The target was a DUF3575 domain-containing protein from Bacteroidota, possibly just one domain of it. Its binding site lay mostly in loops rich in arginine and lysine.

Target sequence: MRKTILSVLFLFILFGATLRAQTEIKLSPLLIAGLVAVSIEQGFRGETGVELDILGAEGFFYSYVSGKYYFNPRMGLDRFYAGVFLGGGSDVGAGGGFLIGSKLLSRSNKVLFEIGVGAGRSFTDGNFIPTGKLHFGYRIGG

The starting antibody Fv: VH: QVQLQQSGPELVRPGASVKMSCKASGYTFTDSFMHWVKQRPGQALEWIGMINVADDEITLNQKFRGKATLNVDKSSNTAYMQLSSLTSEDSAVYYCARLNSEDVYWGQGTTLTVSS VL: DIQMTQSPASLSASVGETVTITCRASENIGKQLTWYQQKQGKSPQLLVYNAFRLGEGVPSRFSGSGSGTQFSLKINSLQPEDFGGYFCQHLNIGPATFGGGTKLEVK

The predicted pose of the binder on its target:
């Protein structure tokens, strides 16, 4: 599990470096409450980002991939976005939905804060899948 | 109101170095990148490079590596660019600029003349 | 590296005419394109950012359009003060790239 996550993160960073596009690594402060929430987002030219999110807590695991479109970016991919996600977890089969959020950058354009919400459904049982994002992150490249 | 005030004209000999300044006011200096741009008479603008004022990280156009050196002095809200080994091709107007999306501000330019 | 190809290089028009200047990017840059006006001997002045948004204080006769690789600046009903230089710029959070410029002259 940990080696696979590290390998995927490493490949995203290498892919971003070769495309000269931004890569962001994000962590939620909710770690204090026992939720590990880690994200990596790879930017593409044309106001689009692709993000992998991994959520874990005691007895719970969920991961999803998102496509995000930024409507009015100012410094790289930032400000308001909308997107779609696909994912699955230990207690939830495969599912998908929609999300919206906002990303703010620090003065240095390297530290970020992101908040977002989303909703979807499981493909296996039709159950509602709420999603939320509260992350600090670091931007590499661009 | 935001202002970028550049140093005055420079007349220098070939082979010399020159250091020009760009003093910022009306915003938090560490709150953006400072860009430097070259424009020869009648020619297009050419990007020299930028410095991230918050952490002093520099990105240069490959054409200007070894030619241009960028610095900042955060205590005086001033960015500097030094050009070395000057030739007649370096004769141009040099601008400092803040180039964030809607937050675009240019200095008035510094004219550099390299003449023997 | 992203290259910006601007056309025409030179354009003659009369007061009251409508003109269009174009800029093409070598790669998809979304809407991350800025238009400037530059009078001779002066620093550039912002006209349009994010391809279509007018800068503060810019007259509504200016408009920008396009996304991806094709962009246009349109000036409706030219005024005497509109003659001068125009150029496009691409900037992500990395290097800036400028178009070659368009000189708009009175016919």
């Amino acid at each position: 599990m940990r080696k696979t996550i590290l390998s995927v993160l490493f490949l995203f960073i290498l892919f971003g470096a070769t495309l000269r596009a931004q890569t962001e690594i994000k962590l939620s402060p909710l770690l204090i409450a026992g939720l590990v929430a880690v994200s990596i987002e790879q930017g593409f030219r044309g106001e689009t980002g692709v993000e992998l999110d991994i959520l874990g807590a005691e007895g719970f695991f969920y991961s999803y991939v998102s496509g995000k479109y930024y409507f009015n970016p100012r410094m790289g991919l930032d400000r308001f976005y909308a997107g779609v996600f696909l994912g699955g977890g230990s207690d939830v089969g495969a599912g998908g939905g929609f999300l919206i959020g906002s990303k703010l950058l620090s003065r240095s354009n390297k530290v970020l804060f992101e908040i977002g919400v989303g909703a979807g459904r499981s493909f296996t049982d039709g159950n509602f899948i709420p999603t939320g994002k509260l992350h600090f992150g670091y931007r590499i490249g661009g | 109101q935001v202002q970028l005030q550049q140093s005055g004209p420079e007349l220098v000999r070939p082979g010399a170095s020159v250091k020009m300044s760009c003093k910022a006011s009306g915003y938090t200096f560490t709150d953006s990148f400072m860009h430097w741009v070259k424009q020869r008479p009648g020619q297009a603008l050419e990007w020299i490079g930028m410095i991230n004022v918050a952490d002093d990280e520099i990105t240069l156009n490959q054409k200007f590596r070894g030619k241009a050196t960028l610095n900042v002095d955060k205590s005086s809200n001033t960015a500097y660019m030094q050009l070395s080994s000057l030739t007649s091709e370096d004769s141009a107007v040099y601008y400092c600029a803040r180039l964030n999306s809607e937050d675009v501000y240019w200095g008035q330019g510094t004219t550099l003349t390299v003449s023997s | 590296d992203i290259q910006m190809t601007q056309s025409p290089a030179s354009l003659s028009a009369s007061v009251g005419e409508t003109v269009t200047i174009t800029c093409r990017a070598s790669e998809n840059i979304g809407k991350q394109l800025t238009w400037y006006q530059q009078k001779q001997g002066k620093s550039p002045q912002l006209l349009v950012y994010n391809a279509f948004r007018l800068g503060e204080g810019v007259p509504s006769r200016f408009s920008g359009s396009g996304s991806g690789t094709q962009f246009s600046l349109k000036i409706n009903s030219l005024q005497p003060e509109d003659f001068g230089g125009y150029f496009c710029q691409h900037l992500n959070i990395g290097p800036a790239t400028f178009g070659g410029g368009t000189k708009l002259e009175v016919k």

Residues are numbered sequentially along each chain, without an antibody numbering scheme. The structures and binding effects described here, however plausible, were computed and never measured. Each mutant was made from, and compared with, the best design so far, called the template.

The heavy-chain Thr28→Gln/Thr30→Met mutant came out about level in predicted affinity. Both threonines had only grazed the target's Arg107. Gln28 did the same and Met30 packed against it, but heavy-chain Asn100 lost its contact with target Met75, perhaps offsetting that addition. Neither swap was kept.

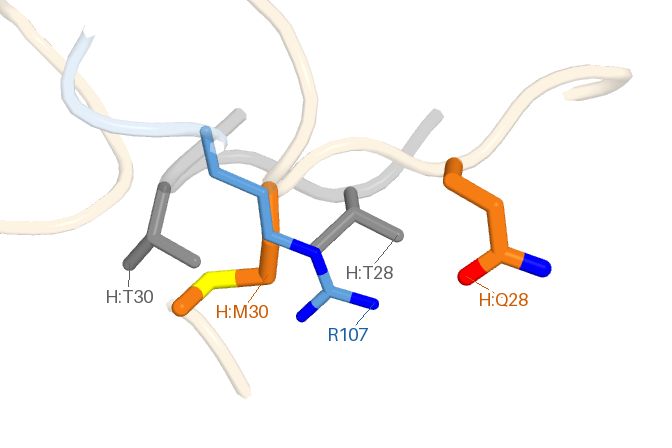
Heavy-chain Thr28→Gln/Thr30→Met beside target Arg107, with old side chains in gray, new ones in orange and target residues in blue. In every panel, a dashed line is a polar contact in that particular model; the discussion ignores those that don't recur across predictions.

The heavy-chain Phe33→Gln/Asp55→Arg mutant was modelled to associate far less readily than the template, and no reliable pose emerged. Phe33 had rested on the target's Asn109, and Asp55 had formed a salt bridge with its Lys110. Arginine would probably repel that lysine, but losing the aromatic ring may have mattered too.

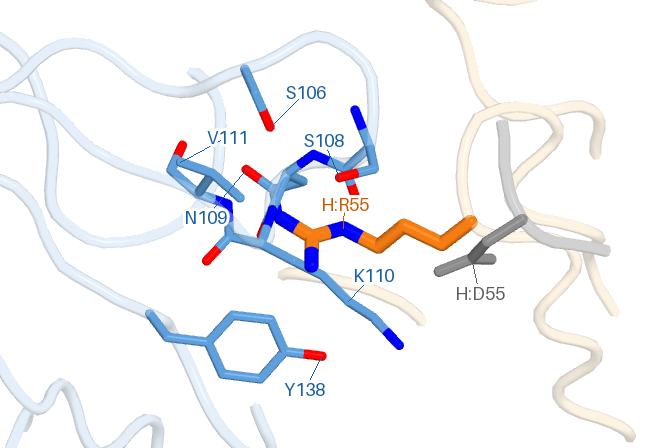
Heavy-chain Asp55→Arg, laid onto the template's pose, near target Ser108, Asn109 and Lys110.

Next came light-chain Gly30→Glu, which badly hurt predicted binding and left the pose uncertain. The glycine had sat just against the target's Gly46 and Glu47. A side chain may not fit there, and an acidic one would also face a like charge.

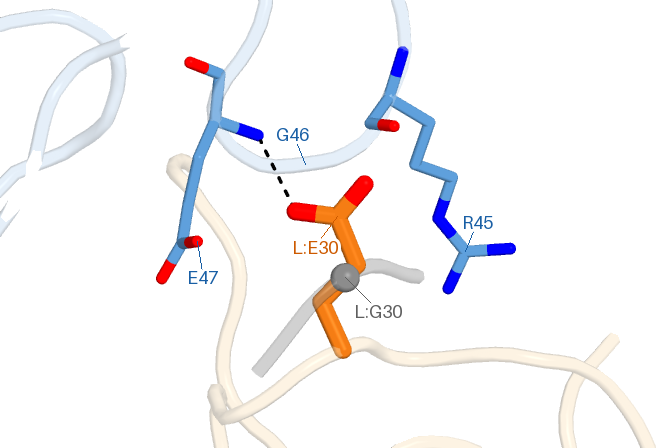
Light-chain Gly30→Glu beside target Arg45, Gly46 and Glu47.

With the template as the baseline, heavy-chain Glu57→Ile sharply lowered computed affinity, and the mutant could not be placed with confidence. Glu57 had joined heavy-chain Asp55 in pairing with the target's Lys110. Isoleucine cannot form a salt bridge, so this lysine seemed to need both acidic partners.

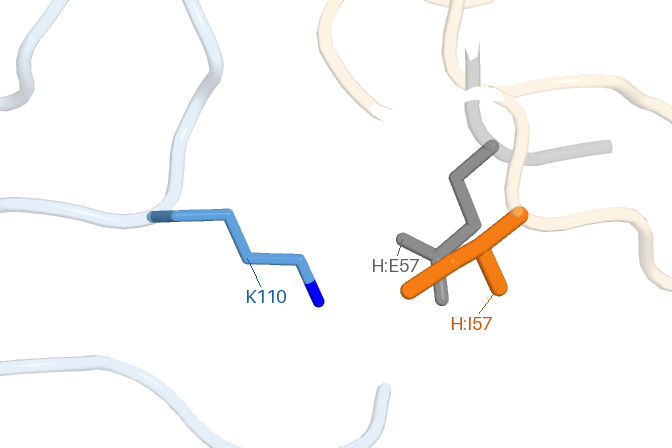
Heavy-chain Glu57→Ile beside target Lys110.

Light-chain Glu27→Tyr/Gly30→His brought a large loss in predicted affinity, again without a dependable pose. Tyrosine removed the charge that had paired with the target's Arg45, while histidine added bulk beside its Gly46 and Glu47. Crowding at position 30 would fit both swaps tried there, although the lost salt bridge could also have contributed.

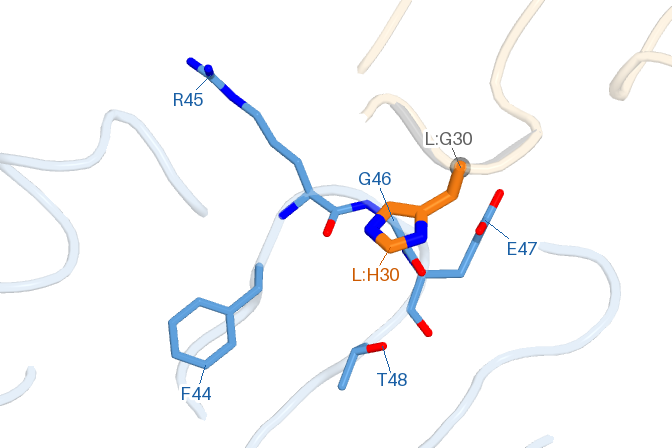
Light-chain Gly30→His, laid onto the template's pose, along target Phe44 to Thr48.

The heavy-chain Ser101→Asp mutant was expected to bind less readily than the template. An acid near the target's Arg74 might look attractive, yet aspartate hardly reached the residue that serine had packed against. The pose shifted: heavy-chain Asp31 gained hydrogen bonds to target Ser106 and Arg107, while packing on target Met75 and Ser108 was lost.

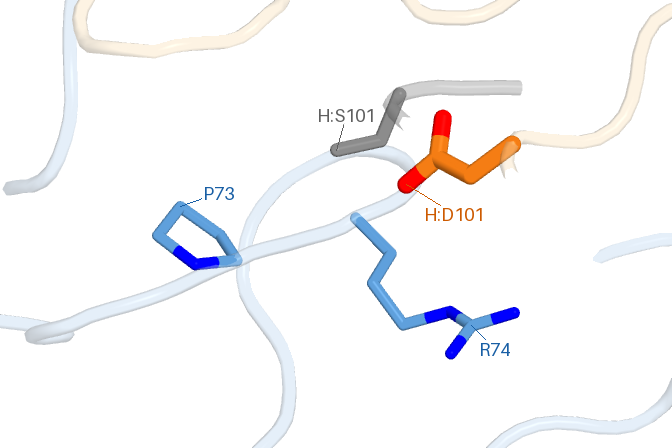
Heavy-chain Ser101→Asp beside target Pro73 and Arg74.

Consider heavy-chain Asn100→Leu, which helped predicted binding. Asparagine had packed on the target's Met75 alone, whereas leucine also reached Arg74, and heavy-chain Ser101 gained a hydrogen bond to the backbone of target Pro73. A nonpolar side chain plausibly suited methionine and the hydrocarbon stem of arginine. This mutant became the template.

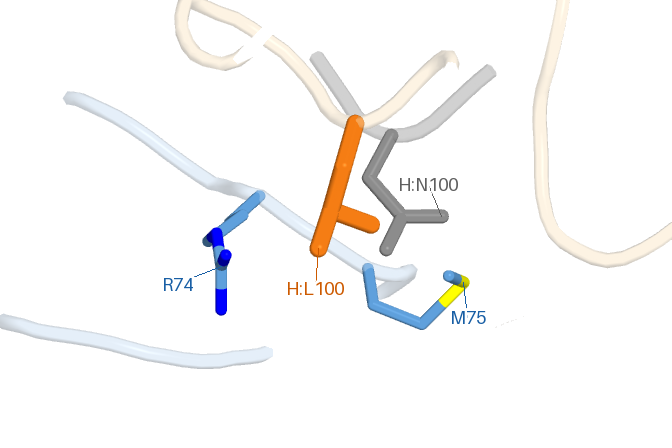
Heavy-chain Asn100→Leu beside target Arg74 and Met75.

Against that baseline, heavy-chain Asp103→Glu/light-chain Asn28→Gly raised computed affinity. Aspartate had paired only with the target's Arg74, and the longer glutamate bridged both Arg74 and Arg107. Asn28 had merely brushed target Arg45, and glycine made no lasting contact. This mutant alone could not show which swap helped, and both were carried forward.

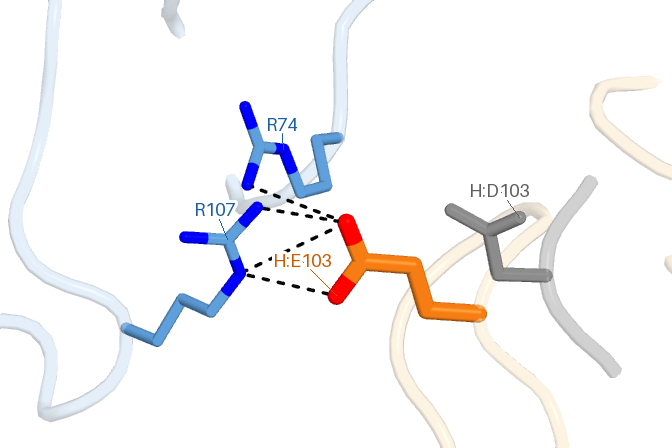
Heavy-chain Asp103→Glu beside target Arg74 and Arg107.

Heavy-chain Asp31→Glu/light-chain Ile93→Leu produced a loss in predicted affinity. In the template, Asp31 now packed on the target's Ser106 and Arg107 and hydrogen-bonded to the Arg107 backbone and to Ser108, both backbone and side chain. Glutamate only skimmed Arg107. Ile93 had touched target Met75, Gly76, Asn109 and Gly142, but leucine kept just Gly142. Both swaps looked conservative, and either could have spoiled the fit.

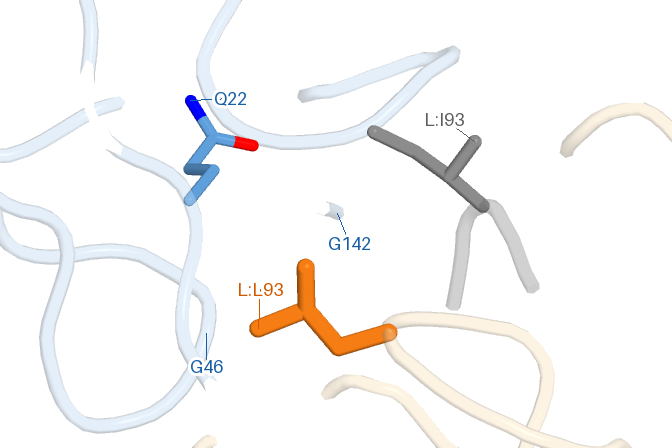
Light-chain Ile93→Leu, with the template laid onto the new pose, near target Gln22, Gly46 and Gly142.

The heavy-chain Asn52→Glu mutant was modelled to associate much less readily. It traded a hydrogen bond to the target's Ser108 backbone for a salt bridge with Lys110. Heavy-chain Asp31 also lost its backbone hydrogen bonds and its packing on target Ser106, suggesting that another charge pair could not make up for disturbing this loop.

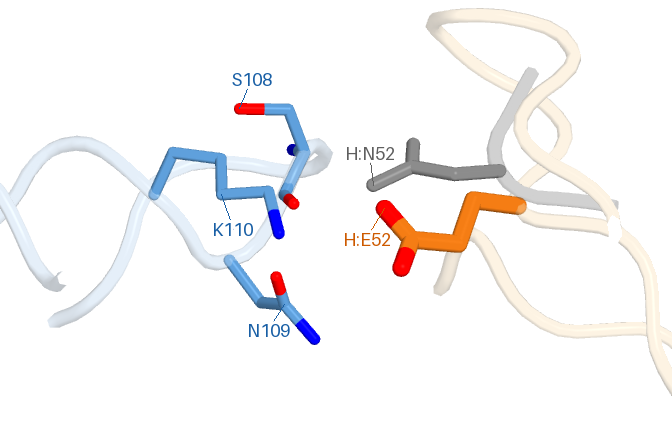
Heavy-chain Asn52→Glu beside target Ser108, Asn109 and Lys110.

Then came heavy-chain Asp31→Gly, which hurt predicted binding. Glycine had no side chain to offer the target's Ser106 to Ser108 and only grazed Arg107. Heavy-chain Phe33 and Leu100 also lost packing on that loop. As with glutamate, the hydrogen bonds vanished, so aspartate's length and charge together probably mattered.

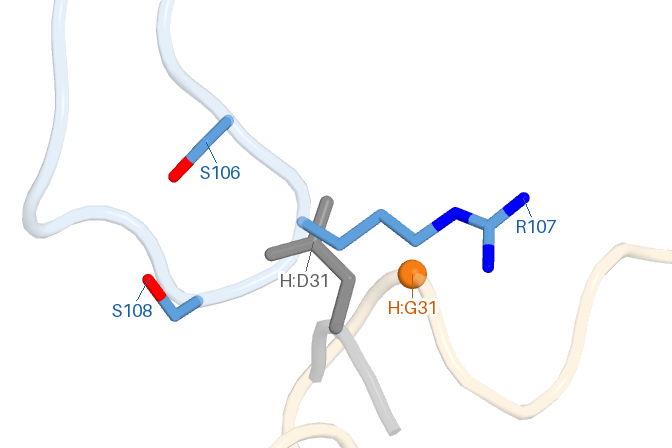
Heavy-chain Asp31→Gly beside target Ser106, Arg107 and Ser108.

Relative to the template, heavy-chain Asn52→His greatly lowered computed affinity. Histidine kept the hydrogen bond to the target's Ser108 backbone and even added packing, so that bond alone was apparently not enough. Once more, heavy-chain Asp31 lost backbone hydrogen bonds to the same loop, perhaps because the ring displaced it.

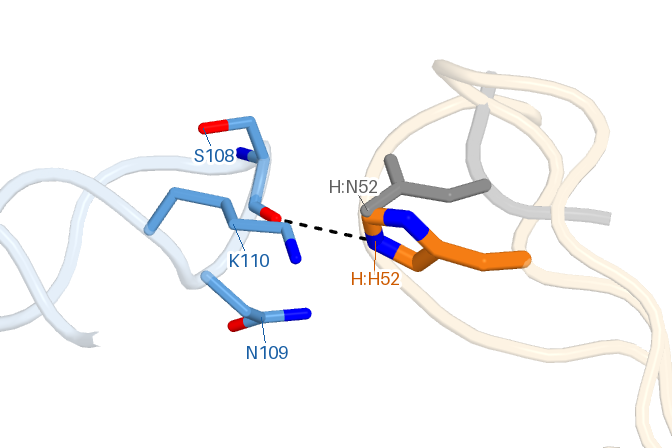
Heavy-chain Asn52→His beside target Ser108, Asn109 and Lys110.

Heavy-chain Glu103→Asp, a reversion, left predicted affinity about even. Aspartate held the salt bridge to the target's Arg74 and gave up the one to Arg107. That second bridge therefore seemed to add little, pointing to light-chain Gly28 as the likelier source of the earlier gain, though its contacts did not explain why. The template kept Glu103.

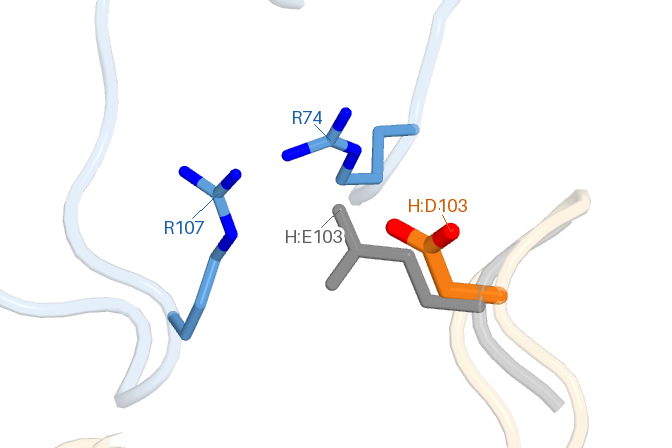
Heavy-chain Glu103→Asp beside target Arg74 and Arg107.

The heavy-chain Asn52→Ser mutant was expected to bind far less readily than the template. Serine scarcely reached the target's Ser108, and heavy-chain Asp31 again lost its backbone hydrogen bonds. Acidic, bulkier and smaller replacements had all disturbed the same contacts, which suggested that asparagine helped position this target loop.

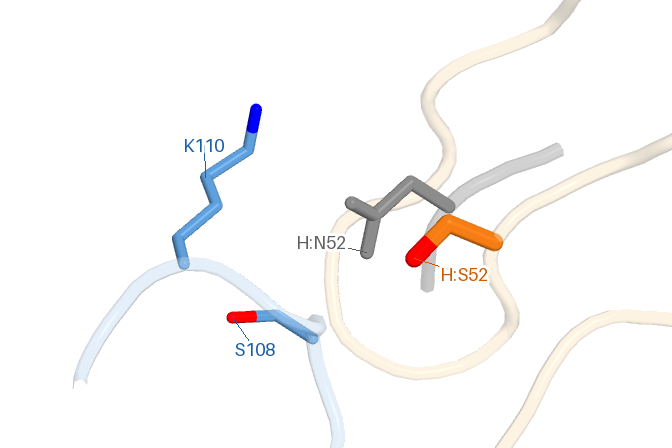
Heavy-chain Asn52→Ser beside target Ser108 and Lys110.

Now take heavy-chain Arg98→Lys, which weakened predicted binding. Arginine had sat close to the like charge of the target's Arg107, and lysine made no consistent target contact. Easing that repulsion might have been expected to help, so the contacts did not explain the result.

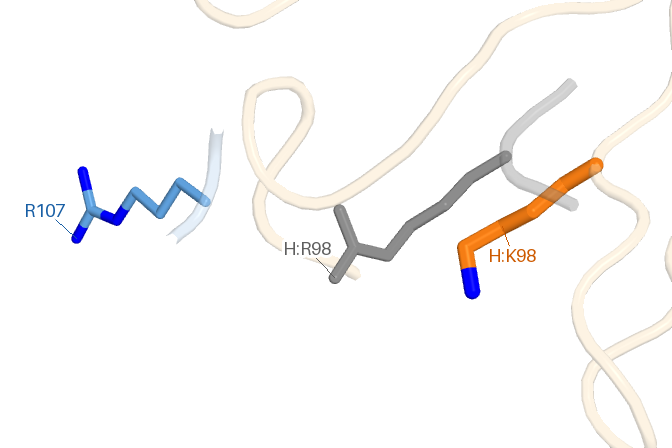
Heavy-chain Arg98→Lys near target Arg107.

Compared with the template, light-chain Lys31→Asn/Arg53→Phe steeply lowered computed affinity. Lys31 had hydrogen-bonded through its backbone to the target's Glu47, whereas asparagine made only glancing contacts. Phenylalanine still packed on target Asn72 but could not supply arginine's hydrogen bonds to it or to the Phe71 backbone. Heavy-chain Asp31 lost contacts as well, and neither swap could be singled out.

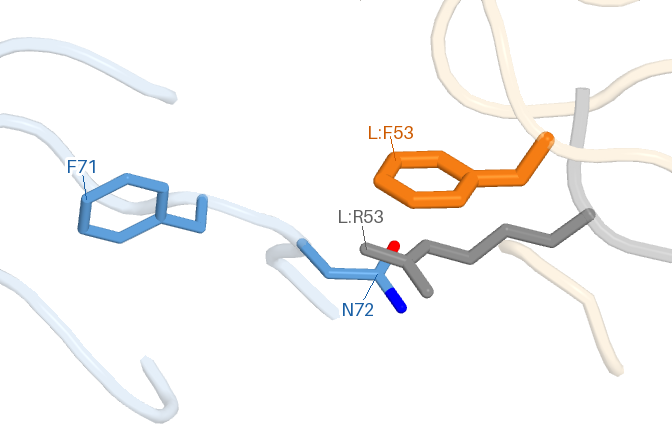
Light-chain Arg53→Phe beside target Phe71 and Asn72.

The best design overall carried heavy-chain Asn100→Leu/Asp103→Glu and light-chain Asn28→Gly. It was predicted to bind far better than the starting antibody, with moderate confidence in the modelled interface.

Final sequence: VH: QVQLQQSGPELVRPGASVKMSCKASGYTFTDSFMHWVKQRPGQALEWIGMINVADDEITLNQKFRGKATLNVDKSSNTAYMQLSSLTSEDSAVYYCARLLSEEVYWGQGTTLTVSS VL: DIQMTQSPASLSASVGETVTITCRASEGIGKQLTWYQQKQGKSPQLLVYNAFRLGEGVPSRFSGSGSGTQFSLKINSLQPEDFGGYFCQHLNIGPATFGGGTKLEVK

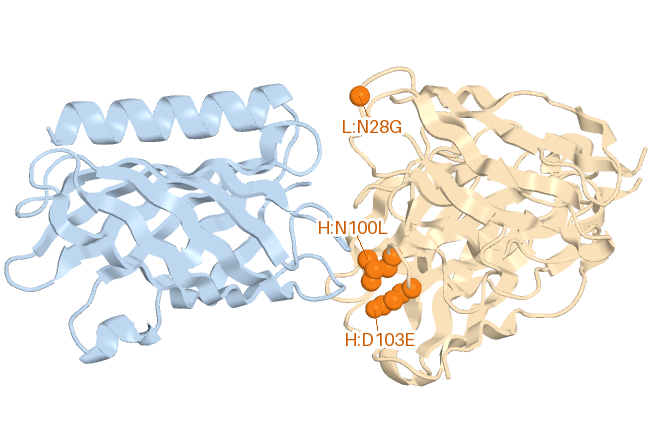
The whole final complex, with the target in pale blue, the binder in pale orange and side chains that differ from the start as orange spheres.

For this target, the predictions favored well-placed acids facing its basic residues: heavy-chain Asp55 and Glu57 at Lys110, Glu102 at Arg79, and either acid at position 103 for Arg74. They favored heavy-chain Asp31 and Asn52 hydrogen-bonding to the target's Ser106 to Ser108 loop, with Phe33 packed alongside. Nonpolar heavy-chain Leu100 and light-chain Ile93 suited target Met75, while light-chain Lys31, Asn50 and Arg53 supplied hydrogen bonds around target Glu47 and Asn72. Several of these residues were changed only in pairs or never, so their individual worth remained uncertain.

The predictions also favored keeping glycine at light-chain positions 28 and 30, and keeping heavy-chain Arg98 and Ser101. They argued against removing the acids at target Lys110, replacing heavy-chain Asp31 or Asn52, and adding an acid merely because a positive charge lay nearby.